# Adapting a nanobody to a helical face of a bacterial HEPN domain-containing protein

The surface covered by the binder is built mostly from helices, with one loop glycine at its edge. It is a mixed patch: small alanines and glycines lie beside exposed phenylalanines, leucines and an isoleucine, and two glutamates add negative charge. The target is a HEPN domain-containing protein from bacteria, possibly one domain of a longer chain, and the binder is a nanobody. Every structure and every binding effect described here was computed, not measured in a laboratory.

Target sequence: MIPLVELDKIARARLEDAETLFAAGRFDGATYVCGYAVEVALKARICRTLNWPEFPSTGVEFQAYRSFQTHELDVLLRLSGQEPRVKENHFTLWNAVANWKAESRYNVIGTAQPGNSGAMIQATEALLAVL

Starting nanobody sequence: QVQLQESGGGLVQAGGSLRLSCAASGRTEYLLSTGWFRQAPGKEREFVAAISWIDGRTKYVDSVKGRFTISRDNSKNTVYLEMNSLKPEDTAVYYCGAGAALFSGLSREGKYKYWGQGTQVTVSS

Residues are numbered sequentially along each chain, not by an antibody scheme. In the starting model, the nanobody's first binding loop (CDR1) placed E29 against target P114, Y30 against G25 and F27, and L32 against F22. From CDR2, I54 lay over target G118 and A119, while the backbone of D55 hydrogen-bonded to Q122. CDR3 supplied A100 against A23, L102 among L15, E19, I121 and E125, backbone hydrogen bonds from F103 and S104 to E125, and a salt bridge from K111 to E19. S104 made a further hydrogen bond to E125.

Each round below introduced one or two mutations into the best design so far and compared the result with that design.

## Round 1: L102→V

The first mutation shortened a CDR3 side chain, L102→V. The binder's leucine touched target residues L15, E19, I121 and E125, and its backbone hydrogen-bonded to E19. The variant ranked far worse, so the starting design was kept. The model found no reliable placement for it, leaving no new contacts to compare. Valine is also hydrophobic but smaller, and it may have filled this mixed site less well.

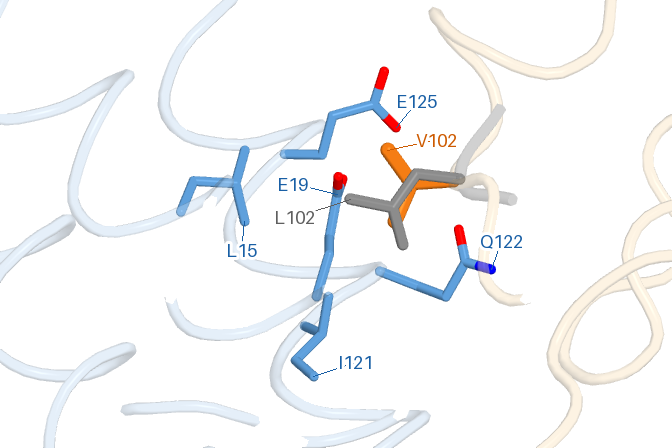
Close-up of L102→V, with the old side chain in gray, the new one in orange and target residues L15, E19, I121, Q122 and E125 in blue. Here and below, any dashes link polar atoms that lie close in one sampled model; the description keeps to bonds found in a majority of the models.

## Round 2: F103→L

The next residue in CDR3 was changed by F103→L. In the starting design, the listed contact of F103 was a backbone hydrogen bond to target E125. This mutation ranked worse and was not carried forward. L103 kept that hydrogen bond; nearby, the binder's S52 gained one to Q122 while the backbone of D55 lost its own. Since the bond at 103 survived, the loss may reflect the missing aromatic ring, though the contacts do not show what the ring was doing.

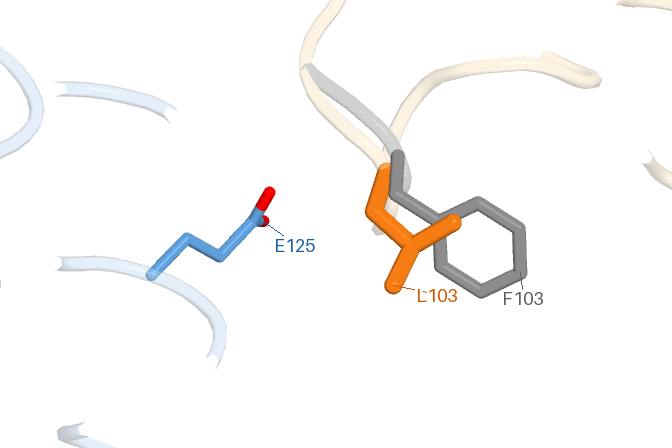
Close-up of F103→L beside target residue E125.

## Round 3: L102→P

Position 102 was altered again, this time by L102→P. The original leucine still had its contacts with target L15, E19, I121 and E125, along with the backbone hydrogen bond to E19. Proline was predicted to impair binding by a large margin, and the starting design remained the best. Again the model gave no dependable pose. Proline restricts the backbone and lacks its N–H group, so it may have disturbed the loop as well as replacing the leucine side chain.

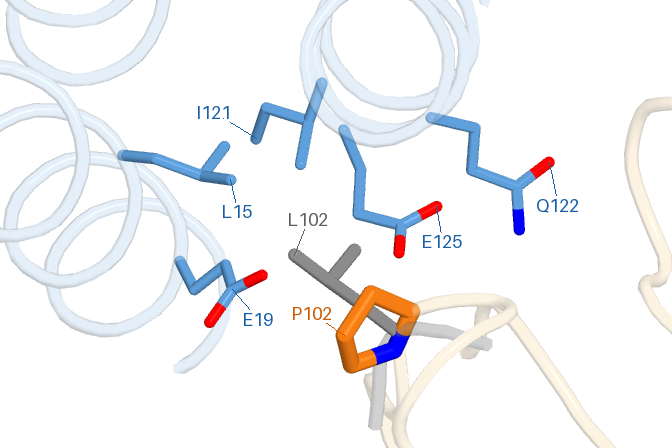
Close-up of L102→P with target residues L15, E19, I121, Q122 and E125.

## Round 4: Y30→R

Here the mutation moved to CDR1, with Y30→R. The tyrosine rested on target G25 and F27, at the loop edge of the surface. The arginine variant ranked better and became the best design so far. R30 touched A23, A24 and G25, while the neighboring E29 gained contact with F27 and S104 gained a hydrogen bond to target R12. A plausible reason is that arginine's long, flexible chain can lie along small residues, but the changes elsewhere may also have contributed.

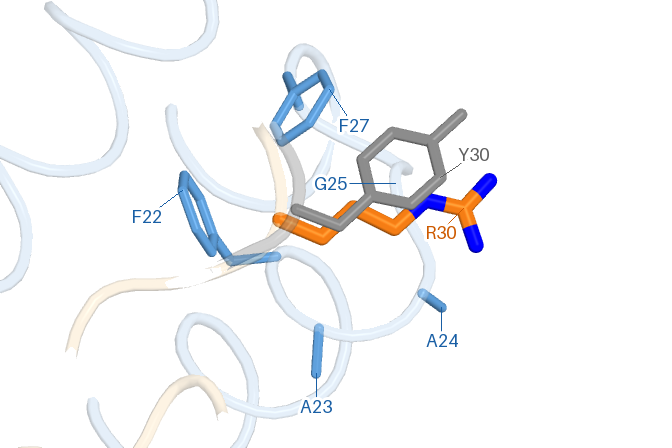
Close-up of Y30→R with target residues F22, A23, A24, G25 and F27.

## Round 5: R30→M

The new arginine was then replaced by another long side chain, R30→M. In the best design so far, R30 lay against target A23, A24 and G25. The predicted effect was essentially neutral, and the arginine version was retained. M30 touched G25 and F27 instead, and S104 lost its hydrogen bond to R12. Because an uncharged residue did about as well, the length and flexibility shared by the two side chains may matter more here than a positive charge.

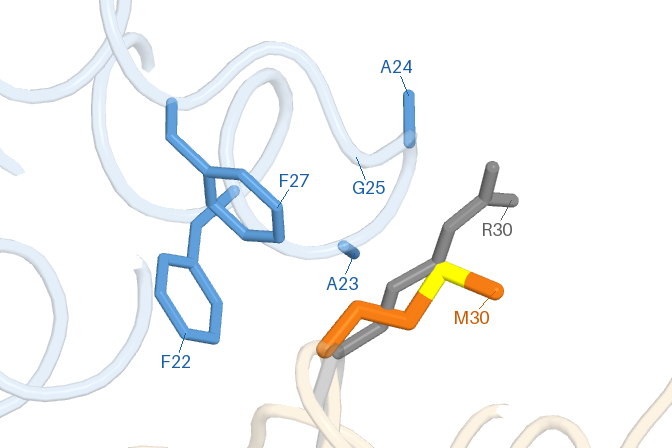
Close-up of R30→M with target residues F22, A23, A24, G25 and F27.

## Round 6: A100→W

A small CDR3 residue gave way to a very large one in A100→W. The binder's alanine sat against target A23. The tryptophan variant ranked far worse, leaving the best design unchanged. W100 touched both F22 and A23, and the backbones of L32 and I54 gained hydrogen bonds to Q122. Other contacts shifted: R30 exchanged A24 for F27, E29 lost F27, and I54 lost G118. The likely problem was bulk, with the added contacts failing to repay a rearrangement around the large ring system.

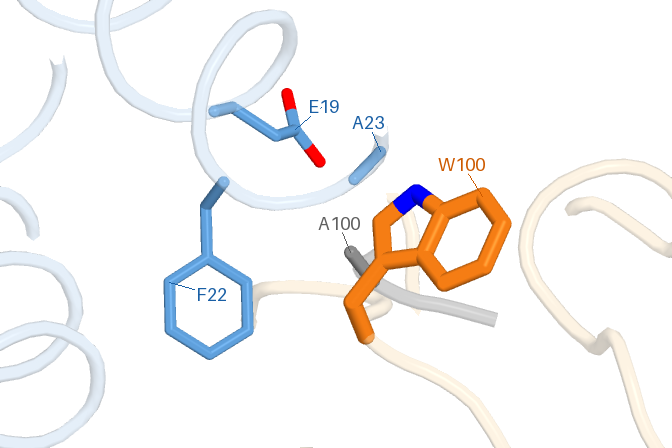
Close-up of A100→W with target residues E19, F22 and A23.

## Round 7: F103→Y

Position 103 was revisited with F103→Y, which kept an aromatic ring and added a hydroxyl group. The phenylalanine's listed contact remained its backbone hydrogen bond to target E125. The two versions ranked about the same, and F103 stayed in the design. Y103 preserved the backbone bond, although S104 lost its hydrogen bond to R12. Keeping the ring may explain why the change was tolerated; the extra hydroxyl brought no evident predicted benefit.

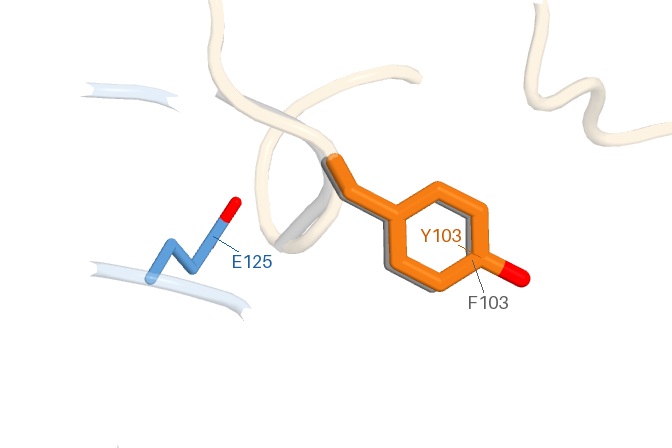
Close-up of F103→Y beside target residue E125.

## Round 8: F103→I

The same phenylalanine was next exchanged for a branched aliphatic residue, F103→I. Its backbone was hydrogen-bonded to target E125 before the change. This variant ranked worse, so F103 was kept. The backbone bond persisted, and the isoleucine side chain even gained contact with E125. That contact does not explain the decline. Together with the leucine and tyrosine results, it is consistent with a preference for an aromatic ring, whose role the listed contacts leave unclear.

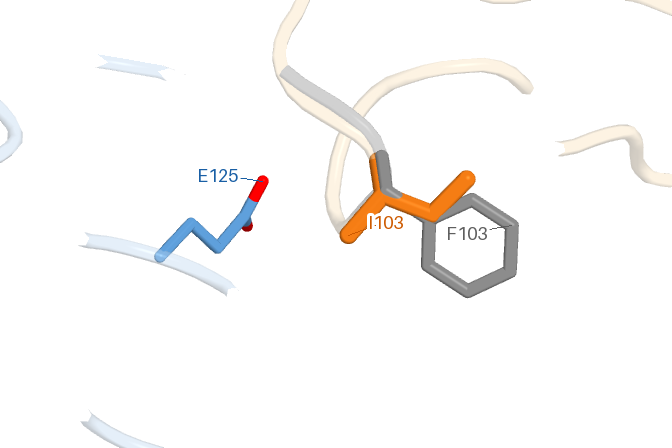
Close-up of F103→I beside target residue E125.

## Round 9: L31→P

In CDR1, the mutation L31→P altered a residue at the margin of the interface. The binder's leucine came only lightly into contact with target F22. Proline ranked far worse, and L31 was retained. The prediction offered no trustworthy complex from which to read new contacts. The slight original contact seems too small to account for so large a drop; proline's rigid backbone may instead have disturbed the loop that presents neighboring residues.

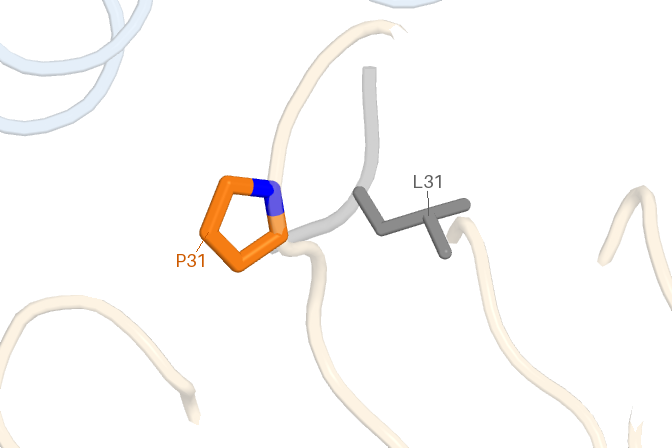
Close-up of L31→P, laid onto the earlier design's pose, with no target residue close enough to be drawn.

## Round 10: I54→A and A100→G

Two mutations were made together, I54→A in CDR2 and A100→G in CDR3. I54 covered target G118 and A119, while A100 touched A23. The pair was predicted to impair binding strongly, and neither mutation was carried forward. A54 retained A119 and gained contact and a backbone hydrogen bond with Q122. G100 came only loosely near E19. L32 also gained contact and a backbone bond with Q122, whereas D55 lost its backbone bond. Both replacements removed nonpolar side-chain surface, which may have weakened the fit, but their separate effects cannot be assigned.

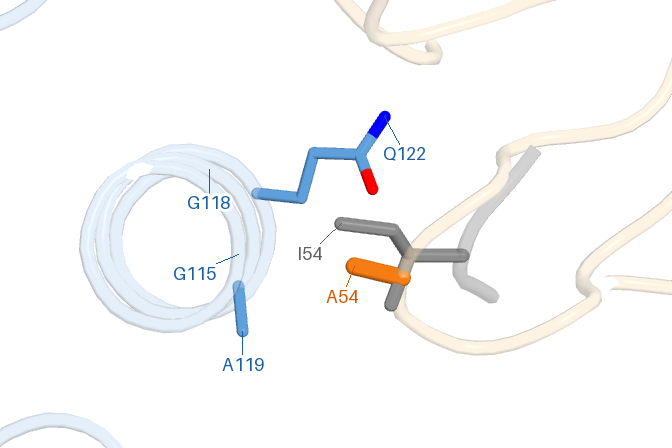
Close-up of I54→A with target residues G115, G118, A119 and Q122.

## Round 11: I54→Y

Position 54 was then tested alone with a larger aromatic residue, I54→Y. The isoleucine in the best design so far rested on target G118 and A119. The tyrosine variant ranked better and became the new best. Y54 reached G115, G118, A119 and Q122, and its backbone hydrogen-bonded to Q122, as did that of L32. The broad aromatic side chain probably suited this stretch of small residues by covering more of it.

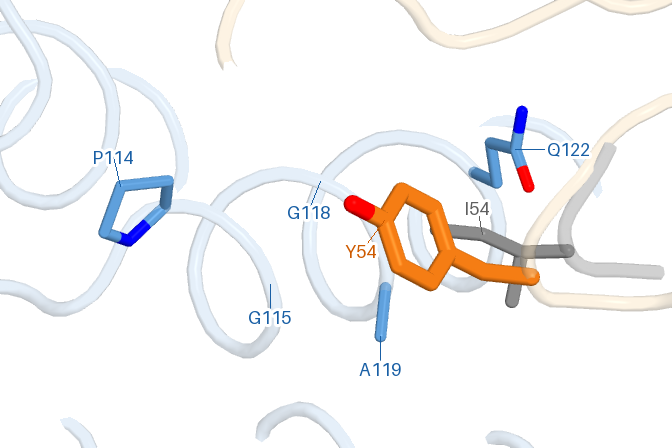
Close-up of I54→Y with target residues P114, G115, G118, A119 and Q122.

## Round 12: R57→T

Farther along CDR2, R57→T replaced a long, positively charged side chain with a short, neutral one. R57 lay at the fringe of the interface, near target Q122, E125 and A126. The threonine variant ranked worse, and the arginine was kept. T57 held no lasting contact with the target. Losing both reach and a positive charge near the acidic E125 may account for the decline.

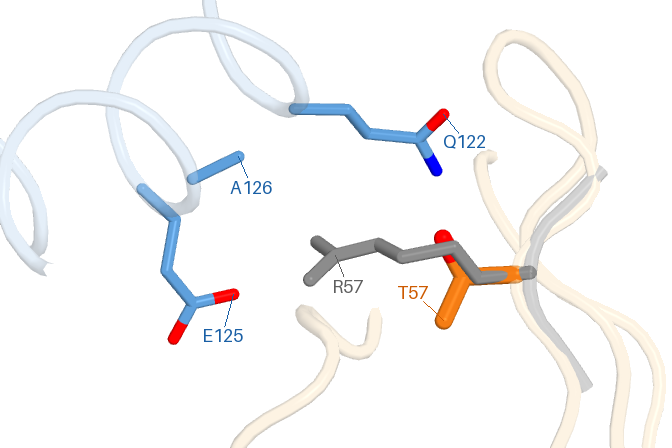
Close-up of R57→T with target residues Q122, E125 and A126.

## Round 13: L102→T

L102→T introduced a small polar residue at position 102. The leucine touched target L15, E19, I121 and E125 and made its backbone hydrogen bond to E19. Threonine ranked far worse, so L102 remained. T102 hydrogen-bonded to both E19 and E125 and stayed in contact with them, but its contacts with L15 and I121 were gone. D55 also came against Q122. The new polar interactions apparently did not compensate for the lost hydrophobic contacts.

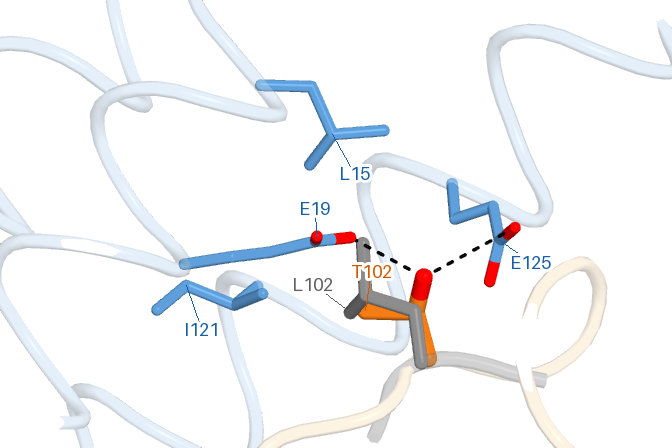
Close-up of L102→T with target residues L15, E19, I121 and E125.

## Round 14: S52→E and D55→T

This round combined two CDR2 mutations, S52→E and D55→T. S52 was only marginally close to target Q122, while the backbone of D55 hydrogen-bonded to that same glutamine. The double mutant ranked better and became the best design so far. E52 now lay against Q122, although near the like-charged E125. T55 kept the backbone bond and added side-chain contact with Q122. The backbone of W53 also bonded to Q122, while R30 lost contact with A23. More extensive contact with Q122 may have helped, but the two mutations were not separated.

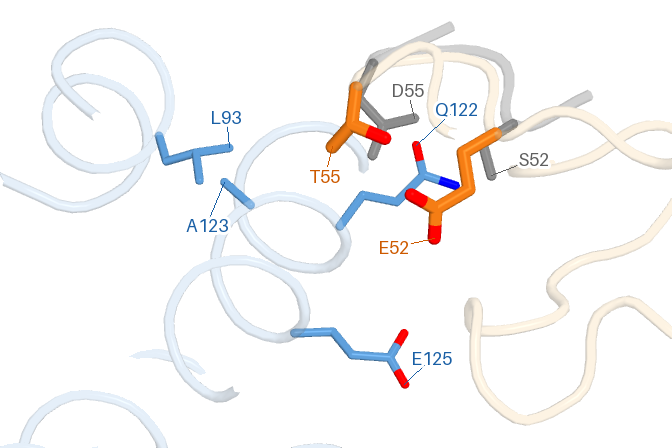
Close-up of D55→T and S52→E with target residues L93, Q122, A123 and E125.

## Round 15: Y54→M

The tyrosine at position 54 was challenged by a flexible, nonaromatic residue, Y54→M. Y54 touched target G115, G118, A119 and Q122, with a backbone hydrogen bond to Q122. Methionine ranked worse, and the tyrosine stayed. M54 reproduced the same set of contacts, including the backbone bond, so the list does not explain the difference. Loss of the aromatic ring is a reasonable suspect.

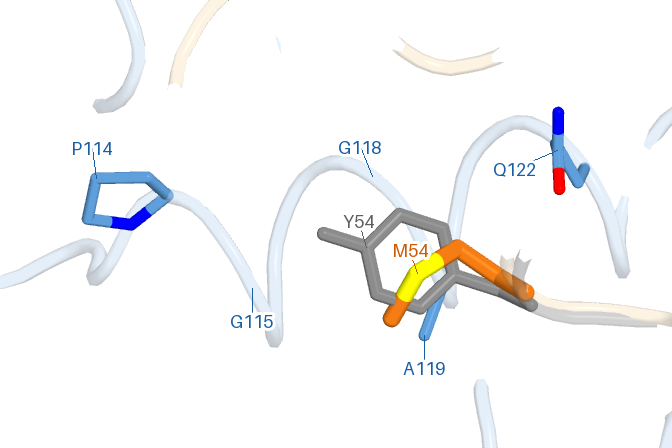
Close-up of Y54→M with target residues P114, G115, G118, A119 and Q122.

## Round 16: R30→D and F103→I

One mutation in CDR1, R30→D, was paired with one in CDR3, F103→I. R30 rested on target A24 and G25, and the backbone of F103 bonded to E125. The combination ranked far worse and was rejected. D30 touched F27 instead; I103 kept the backbone bond and gained contact with E125, while L102 gained I121. A short, charged aspartate seems poorly suited to this largely nonpolar edge, but the pair does not isolate its effect. F103→I alone had already ranked worse in an earlier design.

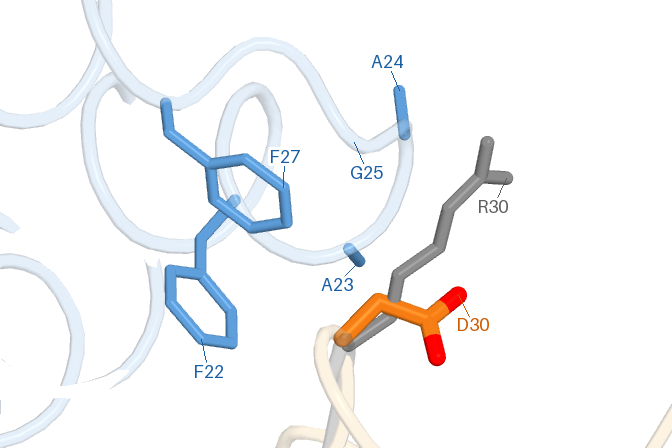
Close-up of R30→D with target residues F22, A23, A24, G25 and F27.

## Round 17: E29→H and R57→F

The next pair joined E29→H in CDR1 with R57→F in CDR2. E29 touched target F27 and P114. In the best design so far, R57 formed a salt bridge with E125 and touched A126. The double mutant ranked worse and was not carried forward. H29 kept both of E29's contacts, whereas F57 moved to L93 and the backbone of W53 lost its bond to Q122. Loss of the salt bridge may have contributed, but the pair cannot show how much each mutation cost.

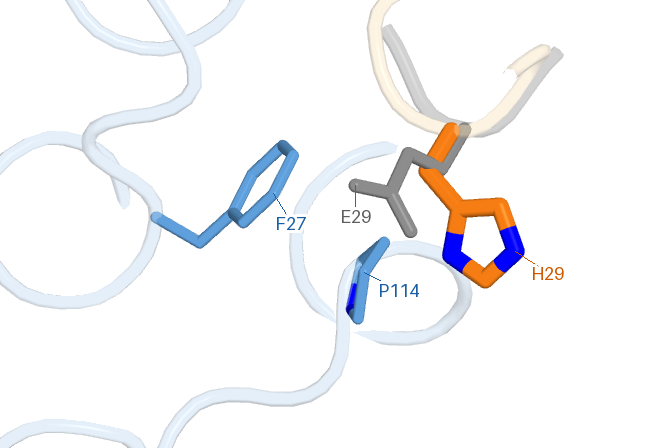
Close-up of E29→H with target residues F27 and P114.

## The best design overall

The design from Round 14 remained the best. It carries Y30→R, S52→E, I54→Y and D55→T, and ranks far better than the starting nanobody, with a confidently predicted interface.

Final nanobody sequence: QVQLQESGGGLVQAGGSLRLSCAASGRTERLLSTGWFRQAPGKEREFVAAIEWYTGRTKYVDSVKGRFTISRDNSKNTVYLEMNSLKPEDTAVYYCGAGAALFSGLSREGKYKYWGQGTQVTVSS

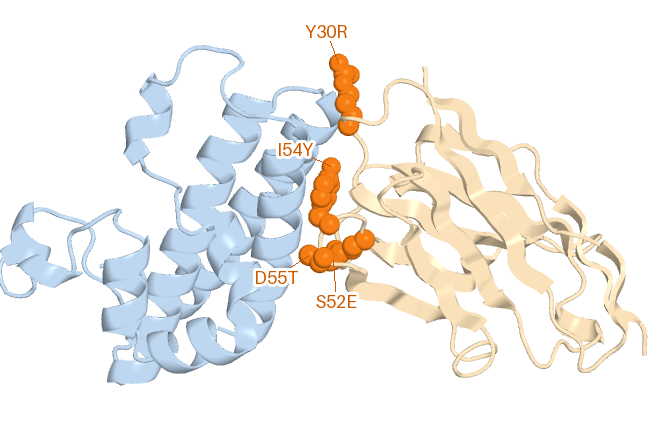
The whole final complex, with the target in pale blue, the binder in pale orange and the side chains that differ from the start as orange spheres.

## What this target wants from a binder

The predictions favor a hydrophobic anchor at binder position 102, beside target L15 and the acidic residues E19 and E125. Leucine outranked valine, proline and threonine by a wide margin. At 103, an aromatic residue is favored: phenylalanine and tyrosine ranked about equally, while leucine and isoleucine ranked worse. At 100, alanine suits the space beside A23 and tryptophan appears too large; glycine was tried only alongside another mutation.

Over target G115, G118, A119 and Q122, the predictions favor tyrosine at 54, ahead of isoleucine and methionine. Position 30 favors a long, flexible side chain, with arginine and methionine nearly equivalent and both apparently preferable to tyrosine. Aspartate is a doubtful choice there, having been tested only in a pair. Arginine at 57 is favored over threonine near E125, while phenylalanine remains unresolved on its own. Glutamate at 52 and threonine at 55 are supported only as a combination.

What the predictions advise against is proline at 31 or 102, excess bulk at 100, and the exchange of hydrophobic contact at 102 for polar contact. They also show that more contacts, or even the same contacts, need not mean a better predicted binder.